# Side-chain replacements in a minibinder against a Stenotrophomonas GNAT family N-acetyltransferase

Target sequence: MCQWSPAVVSHWDGLFDAGIRVPTAGDFSLVINPHLTVERRAMVMVNPHGSTRAALSPSIASALGIAPDSLPVSLQGLREALGAAGVEMHAPDVIYYAETAGASTTQADTSPEVRVLRPDDAALFDGFMAQVPADDQDDASVELGHWATFGAFVESELLAVSSLYPWGGVAIADMGVLTMPSARGKGLARSLVRAMIDYASERGHEAQYRCQFDNVASNGLAESLGLTAYGMWEVARSP

Starting binder sequence: MSKEEEREEREEELELFVGALDLYLKFFKVYLKQYKEASPEEKEELLEMLKRFAKIIEKTIERIFELIEELEEIEEEMEEE

Computed backbone of the complex, before any changes:
């Protein structure tokens, strides 16, 4: 059983356990939460151990005919109602968090040099990014202007980069990692993720990684780094 | 790169895809349970999701098989030396 940090629990419970409960059928919970933003007006979180939670804004609940005194709603009934109302959902993302620092720090690293990249490193960073496929860049969302940016060097050559930024208005920081294709393997990504976890922890933040559920390589990377899947998160597409 | 380094890279990648496989099987079981509890009208969409996970699992296993073949070649070359 993984224990989640207070920031993680507070964030997700504030979305899925706040507001007015709706009667449900099956092992599923649903709330109408008046504090959801438009971007989060309909959400489903599927836990890898079986539990599922959903949250709707009041306007979405009204459009679906769902109210606190409705007949019990099944998860599949909710999904069908969303579709019928024209609410399209993004493909799910898997959400990952590091376990506590003491639990994951015993794995041996290779010996890459890891350091913070500063504005002076812009040419070096841009040179790295030019060598990486555009799709990888877009997926990873690594930016020199984020809260912090790190580089991993082997024999003075920059072979992997990472960055993190505060996310969601809470004590969570979203991480991105990008490795030169020819240098993919153990050690580089792991060293960067450790640096980011330490950086976030020193500033009271929990480090988070996200990737699309059907991106096998990204999910495998998260697993190999010792990150733990919190759940599979579905969010409504922009109207 | 030495043959020992090539082997270590494949071993790491194999662990990566085995981890991904374990994750996808966990989610497959969640959706399978939902399907078994669903009404007849609700089952079509759940079967589509099960098919998507089955495809992802198939691709993951294919990569695992390829990695094992690469390790066999590396081990054979190391024995010849």
């Amino acid at each position: 059983m993984c224990q989640w940090s207070p920031a993680v629990v507070s964030h997700w419970d504030g979305l899925f356990d706040a507001g007015i409960r709706v009667p449900t059928a099956g092992d599923f919970s649903l709330v109408i939460n008046p504090h959801l933003t438009v971007e989060r007006r309909a959400m489903v979180m599927v836990n890898p151990h079986g539990s599922t939670r959903a949250a709707l804004s009041p306007s979405i609940a009204s459009a679906l005919g769902i109210a606190p005194d409705s007949l019990p709603v099944s998860l599949q009934g909710l999904r069908e109602a969303l579709g019928a109302a024209g609410v399209e959902m993004h493909a799910p993302d898997v959400i990952y968090y590091a376990e506590t620092a003491g639990a994951s720090t015993t794995q041996a690293d290779t010996s890459p040099e890891v350091r913070v990249l500063r504005p002076d490193d812009a040419a070096l960073f841009d040179g790295f990014m030019a060598q990486v496929p555009a799709d990888d860049q877009d997926d990873a969302s690594v930016e020199l202007g984020h809260w912090a940016t790190f580089g991993a060097f082997v024999e003075s050559e920059l072979l992997a980069v990472s960055s993190l930024y505060p996310w969601g208005g809470v004590a969570i920081a979203d991480m991105g990692v990008l490795t030169m294709p020819s240098a993919r393997g153990k050690g580089l990504a792991r060293s960067l993720v450790r640096a980011m976890i330490d950086y976030a922890s020193e500033r009271g933040h929990e480090a988070q990684y996200r990737c699309q559920f059907d991106n096998v390589a990204s999910n495998g990377l998260a697993e190999s780094l010792g990150l733990t899947a919190y759940g599979m998160w579905e969010v409504a597409r922009s109207p | 790169m030495s043959k020992e380094e090539e082997r270590e890279e494949r071993e790491e990648e194999l662990e990566l895809f085995v981890g991904a496989l374990d994750l996808y099987l966990k989610f497959f079981k969640v959706y399978l349970k939902q399907y078994k509890e669903a009404s007849p009208e609700e089952k079509e969409e759940l079967l589509e999701m099960l098919k998507r996970f089955a495809k992802i699992i198939e691709k993951t296993i294919e990569r695992i098989f390829e990695l094992i073949e690469e390790l066999e070649e590396i081990e054979e070359e190391m024995e010849e030396e």

All structures and effects on binding described here are model predictions, untested by experiment.

## 1. Phe53 and Ile56

The first variant changes binder phenylalanine 53 to tryptophan and isoleucine 56 to alanine, and the predicted effect is to reduce binding. Trp53 keeps the contacts with target Phe213 and Met232, but Ala56 loses Phe213 and reaches only Asp214. Uncovering that aromatic ring may be the cost, although the larger tryptophan could also contribute. The starting design stands.

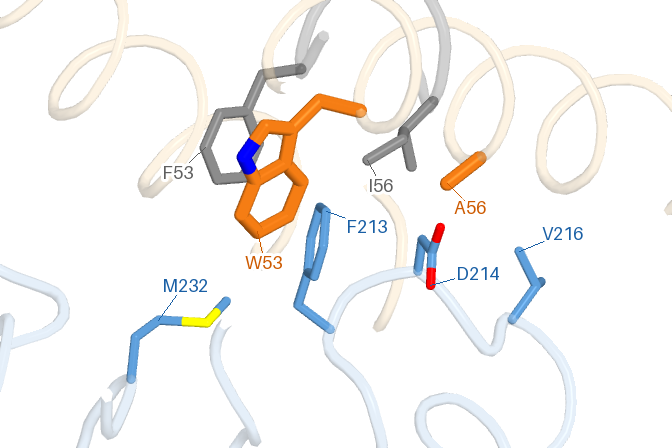
Phenylalanine 53 to tryptophan and isoleucine 56 to alanine near target Phe213, Asp214 and Met232, with old side chains gray, new ones orange and target residues blue. Each close-up shows one of several predicted models, with close polar atoms joined by dashes; the discussion ignores those that don't recur across predictions.

## 2. Ala20, Tyr24 and Ile56

Following alanine 20 to valine, tyrosine 24 to leucine and isoleucine 56 to leucine, predicted binding is reduced. Tyr24, in the binder's first helix, lies against target Phe213 and Val216 and hydrogen-bonds to Asn219 and the Phe213 backbone. Leucine, with neither ring nor hydroxyl, keeps none of this. That loss is the likeliest cause, since Leu56 retains its partners and Val20 gains target Asn219.

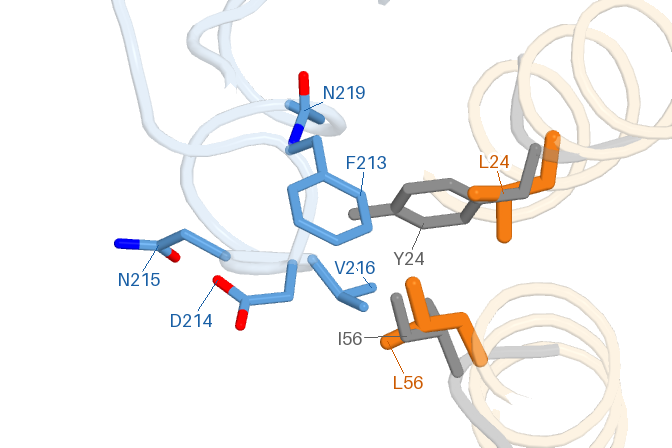
Tyrosine 24 to leucine and isoleucine 56 to leucine beside target Phe213, Val216 and Asn219.

## 3. Lys26 and Tyr31

The binder bearing lysine 26 to isoleucine and tyrosine 31 to glutamine is expected to engage the target about as tightly as the starting design. Ile26 settles against target Pro48, which lysine only grazed, while Gln31 gives up the tyrosine's contact with target Met232. The nonpolar gain and loss may cancel, and neither replacement is kept.

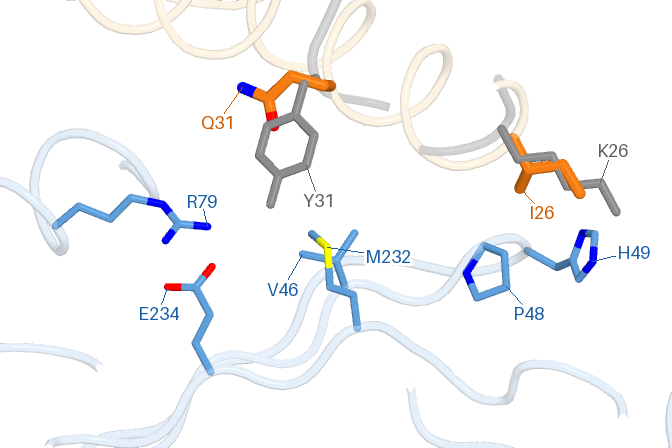
Lysine 26 to isoleucine and tyrosine 31 to glutamine near target Pro48 and Met232.

## 4. Glu12, Ala20 and Arg52

Changing glutamate 12 to asparagine, alanine 20 to threonine and arginine 52 to threonine gives a predicted loss of affinity. Asn12 loses a faint contact with target Lys186 and Arg190, and binder Thr52 still touches target Phe213. Thr20 meets target Gly220, while binder Leu16 and Leu23 change partners. A branched side chain at position 20 may crowd this target helix, as valine may have in variant 2.

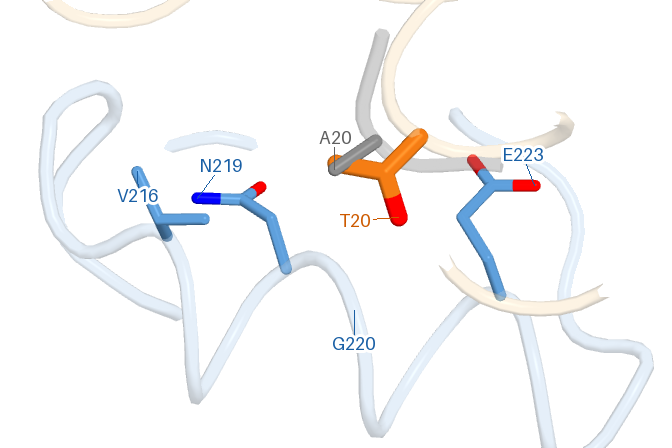
Alanine 20 to threonine facing target Val216, Asn219 and Gly220.

## 5. Glu8 and Leu16

With glutamate 8 to aspartate and leucine 16 to valine, the binder keeps roughly its predicted affinity. Asp8 only brushes target Gly185, and Val16 preserves the contacts with target Gly220 and Leu221, so a smaller hydrophobic residue apparently suffices there. The starting design is retained.

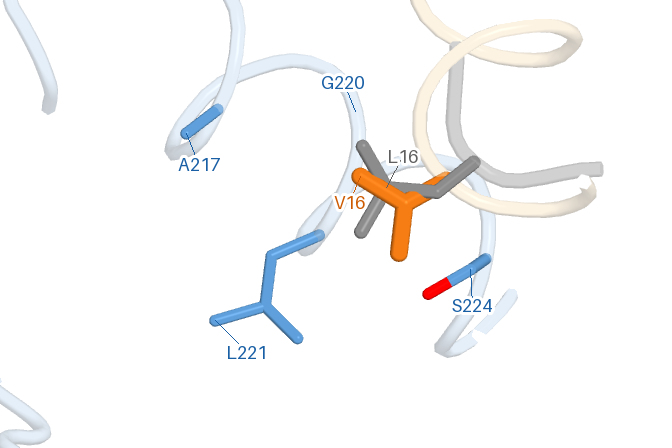
Leucine 16 to valine against target Gly220 and Leu221.

## 6. Tyr24, Phe53 and Ile56

The variant combining tyrosine 24 to glutamine, phenylalanine 53 to isoleucine and isoleucine 56 to tyrosine is predicted to bind far less strongly than the starting design. It cannot be placed reliably on the target, so its contacts are unknown. All three original residues touch target Phe213, and altering them together plausibly dismantles the core of the interface.

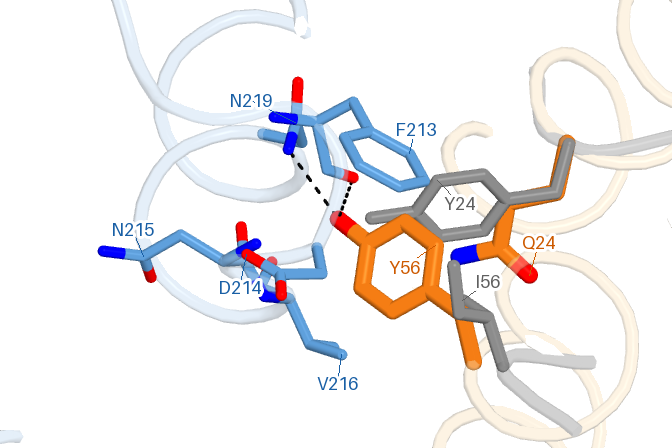
Tyrosine 24 to glutamine and isoleucine 56 to tyrosine around target Phe213, Asp214 and Asn219.

## 7. Phe27 and Phe53

Replacing phenylalanine 27 with arginine and phenylalanine 53 with tryptophan sharply reduces predicted binding. Again the binding geometry is uncertain. Phe27 ordinarily rests on target Val46, Pro48 and Met232, a nonpolar surface poorly suited to a charge. Because Trp53 allowed a defined complex in variant 1, arginine is the stronger suspect.

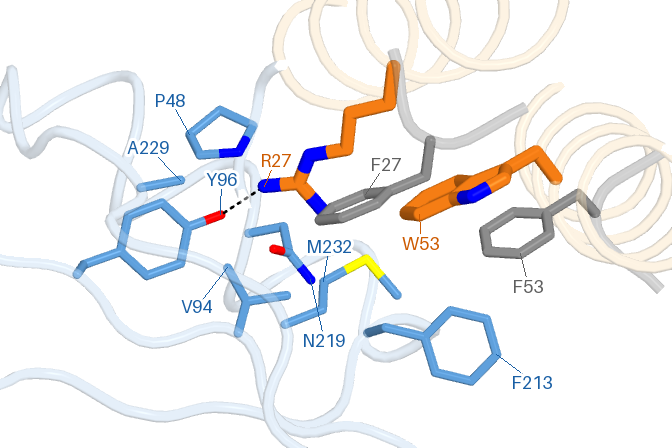
Phenylalanine 27 to arginine and phenylalanine 53 to tryptophan near target Pro48, Phe213 and Met232.

## 8. Gln34 and Glu42

After glutamine 34 to methionine and glutamate 42 to aspartate, predicted binding is enhanced. Met34 makes a hydrophobic contact with target Leu75, which glutamine scarcely reached. Asp42, in the second helix, preserves the hydrogen bond to target Ser74 and the contact with Gln76, although it lies near the similarly charged Glu80. Methionine offers the readier explanation, but is not tested alone. Both replacements are carried forward in the best design so far.

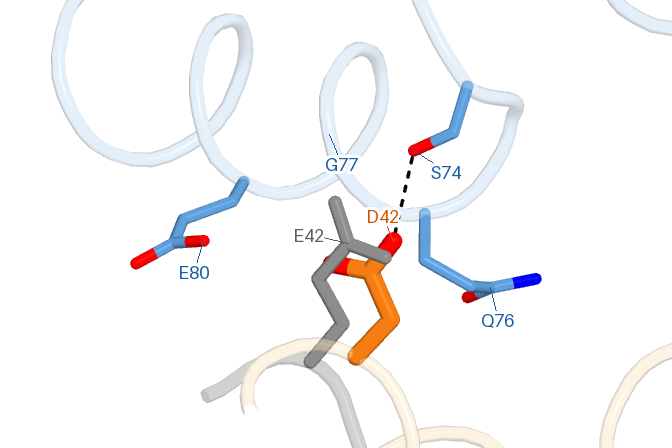
Glutamate 42 to aspartate beside target Ser74, Gln76 and Glu80.

## 9. Leu23, Tyr31 and Pro40

The binder with leucine 23 to phenylalanine, tyrosine 31 to phenylalanine and proline 40 to glycine is modelled as binding less tightly than the best design so far. Phe23 adds target Val94 and Tyr96, but Phe31 loses Val46, and binder Asp22 approaches target Glu223. Binder Ile56 and Thr60 also leave target Phe213 and Val216, so the bulkier ring may displace the binder. Position 40 lies outside the interface, where glycine could add unhelpful flexibility.

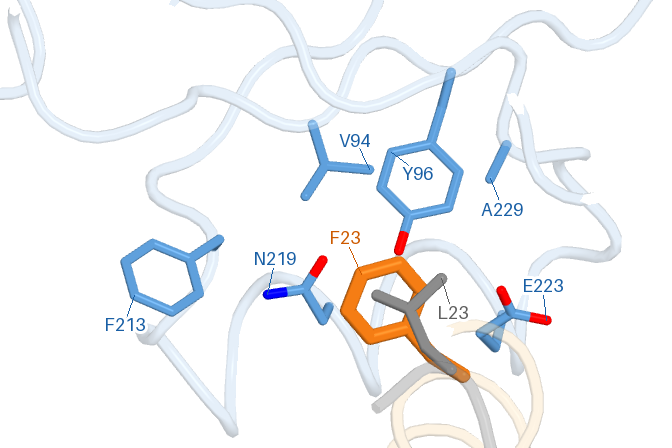
Leucine 23 to phenylalanine near target Val94, Tyr96 and Glu223.

## 10. Glu9 and Ile56

Glutamate 9 to aspartate with isoleucine 56 to valine brings a predicted affinity loss. Asp9 fails to keep the salt bridge that Glu9 makes with target Lys186 in the best design so far, and Val56 no longer reaches target Phe213. Each side chain is one carbon shorter, suggesting that reach matters at one or both positions.

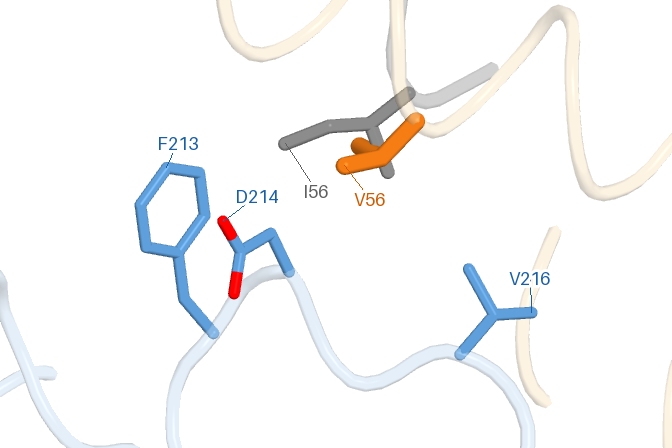
Isoleucine 56 to valine beside target Phe213 and Asp214.

## 11. Glu9, Leu23 and Glu41

The variant with glutamate 9 to glutamine, leucine 23 to phenylalanine and glutamate 41 to lysine loses predicted affinity. Neutral Gln9 trades the salt bridge for a hydrogen bond to the target Arg184 backbone, and Lys41 has no lasting partner. Phe23 again reaches target Val94 and Tyr96, with binder Asp22 again near Glu223, while Met34 leaves target Leu75. The added aromatic contacts apparently do not repay these losses.

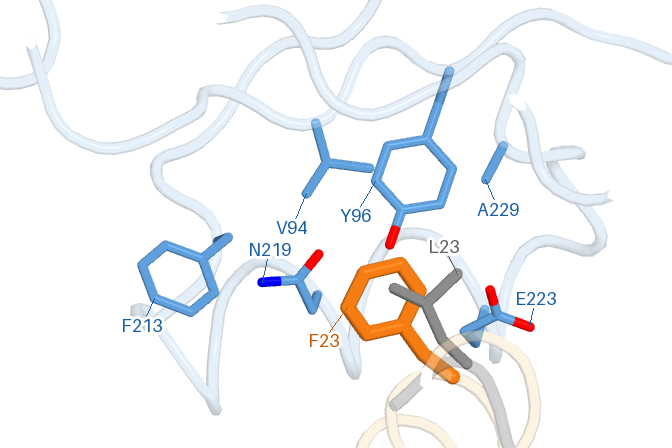
Leucine 23 to phenylalanine among target Val94, Tyr96, Asn219 and Glu223.

## 12. Glu9, Met34 and Arg52

With glutamate 9 to tryptophan, methionine 34 to valine and arginine 52 to methionine, the binder is predicted to bind much less strongly than the best design so far. Trp9 contacts target Arg184 and Gly185 but cannot form the salt bridge. The short Val34 loses target Leu75, and Met52 loses target Phe213. Simultaneous losses in separate regions may account for the large drop.

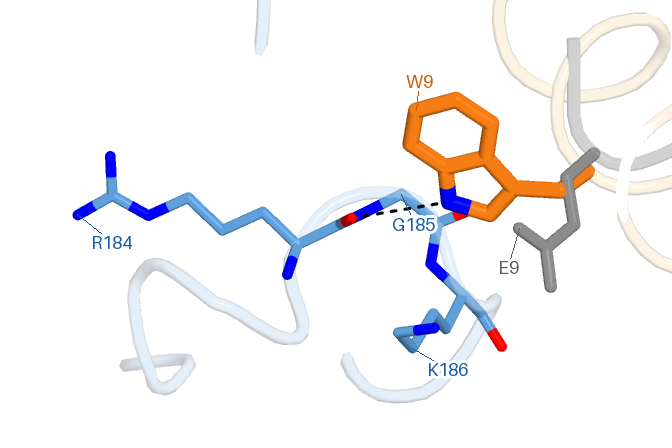
Glutamate 9 to tryptophan at the target loop of Arg184, Gly185 and Lys186.

## 13. Lys26 and Asp42

The computed effect of lysine 26 to arginine and aspartate 42 to isoleucine is a large reduction in binding. Arg26 gains a salt bridge with target Glu223, but binder Asp22 and Glu41 approach the acidic target residues Glu223 and Glu80. Ile42 lies against target Gln76, Arg79 and Glu80 and cannot hydrogen-bond to Ser74. This polar patch probably suits a hydrogen-bond acceptor better.

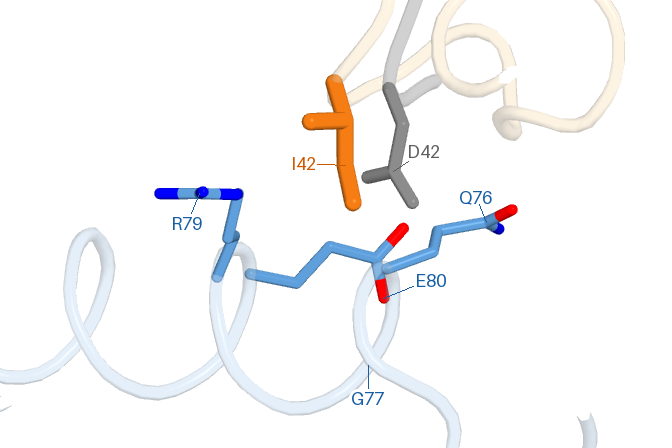
Aspartate 42 to isoleucine near target Gln76, Arg79 and Glu80, with the old binder laid onto the new pose.

## 14. Met34 and Ile56

Following methionine 34 to glutamate and isoleucine 56 to leucine, predicted binding weakens. Leu56 keeps target Phe213 and Asp214, whereas the charged Glu34 only skims target Leu75. This supports a hydrophobic role for position 34, although a cost from leucine's different shape cannot be excluded.

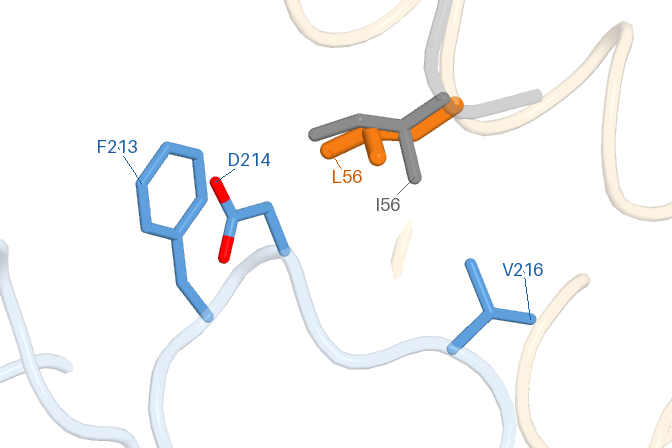
Isoleucine 56 to leucine beside target Phe213 and Asp214.

## 15. Arg52 and Ile56

The binder bearing arginine 52 to lysine and isoleucine 56 to arginine is expected to bind about as tightly as the best design so far. Both positions lose target Phe213, and binder Tyr24 loses its hydrogen bond to Asn219, but Arg56 forms a salt bridge with target Asp214. The charge pair may offset these losses. Neither replacement is adopted.

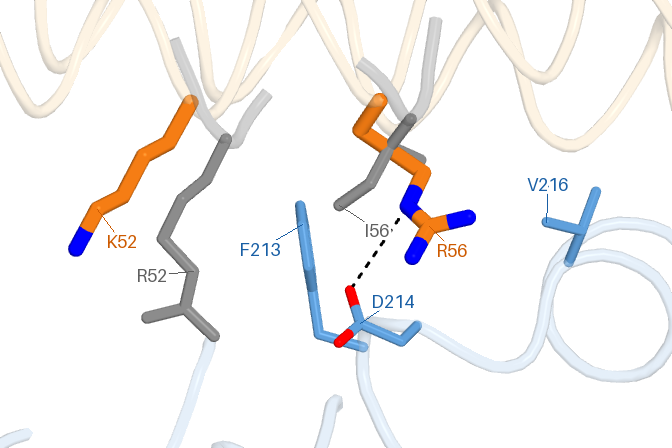
Arginine 52 to lysine and isoleucine 56 to arginine near target Phe213 and Asp214.

## 16. Leu16, Arg52 and Ile56

Leucine 16 to histidine, arginine 52 to leucine and isoleucine 56 to tyrosine together yield a predicted loss of affinity. All three positions keep their partners, and His16 adds a hydrogen bond to target Ser224, so their contacts do not explain the result. Elsewhere, binder Asp22 nears target Glu223 and Tyr31 loses target Val46.

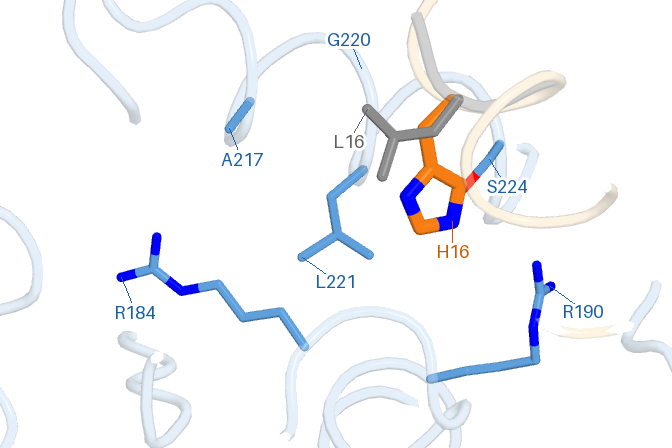
Leucine 16 to histidine beside target Gly220, Leu221 and Ser224.

## 17. Leu16, Val30 and Glu45

With leucine 16 to isoleucine, valine 30 to alanine and glutamate 45 to methionine, the binder gains predicted affinity. Ile16 exchanges target Ser224 for Ala217, and Ala30 shifts from target Gly50 to Pro48 and His49. Met45 removes a charge near target Glu80 and lies against Leu75 and Gln76, taking over Leu75 from binder Met34. A closer nonpolar fit is plausible, though no single replacement can be credited. All three are kept.

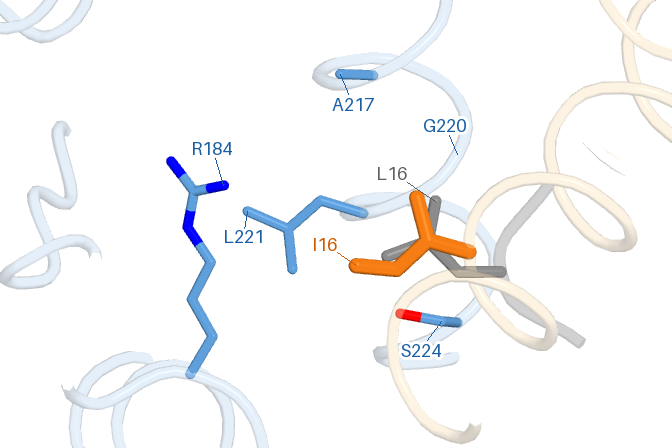
Leucine 16 to isoleucine against target Ala217, Gly220 and Leu221.

## The final design and what the target favors

Variant 17 is the best design overall. It carries Ile16, Ala30, Met34, Asp42 and Met45, and its predicted binding is far better than that of the starting design, with a confidently modelled interface.

Final binder sequence: MSKEEEREEREEELEIFVGALDLYLKFFKAYLKMYKEASPEDKEMLLEMLKRFAKIIEKTIERIFELIEELEEIEEEMEEE

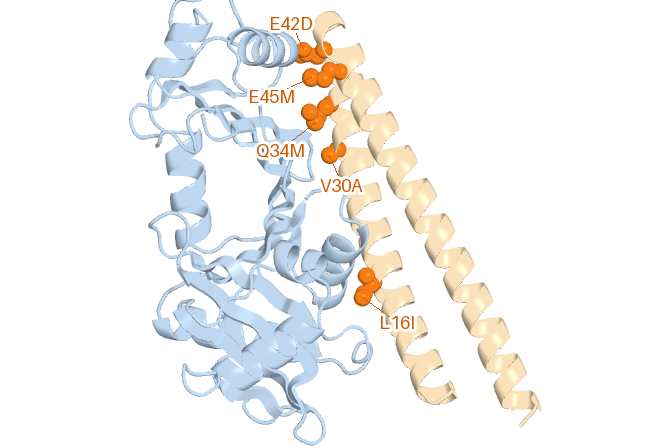
The final complex, with the target pale blue, the binder pale orange and side chains that differ from the start as orange spheres.

The predictions favor a largely nonpolar core around target Phe213, Val216 and Met232. On the binder, this means tyrosine at 24 for its ring and hydrogen bonds, phenylalanine at 27 and 53, and isoleucine at 56 supported by Arg52. Arginine at 56, paired with target Asp214 and accompanied by Lys52, is a roughly equal alternative.

Around that core, the predictions favor an aliphatic residue at binder position 16, alanine at 20 and 30, and leucine at 23. Methionines at 34 and 45 suit the surface around target Val46 and Leu75, and a hydrogen-bond acceptor at 42 suits the Ser74 to Gln76 segment. Glu9 appears worth retaining, although its salt bridge is not seen in the final complex.

The changes to avoid, inferred from combined replacements, are removal of Tyr24, a charge at 27, extra bulk at 20, 23 or 53, shortening at 34 or 56, an acid at 34 and a hydrophobic residue at 42. Poses that bring binder Asp22 near target Glu223 also consistently accompany weaker predicted binding.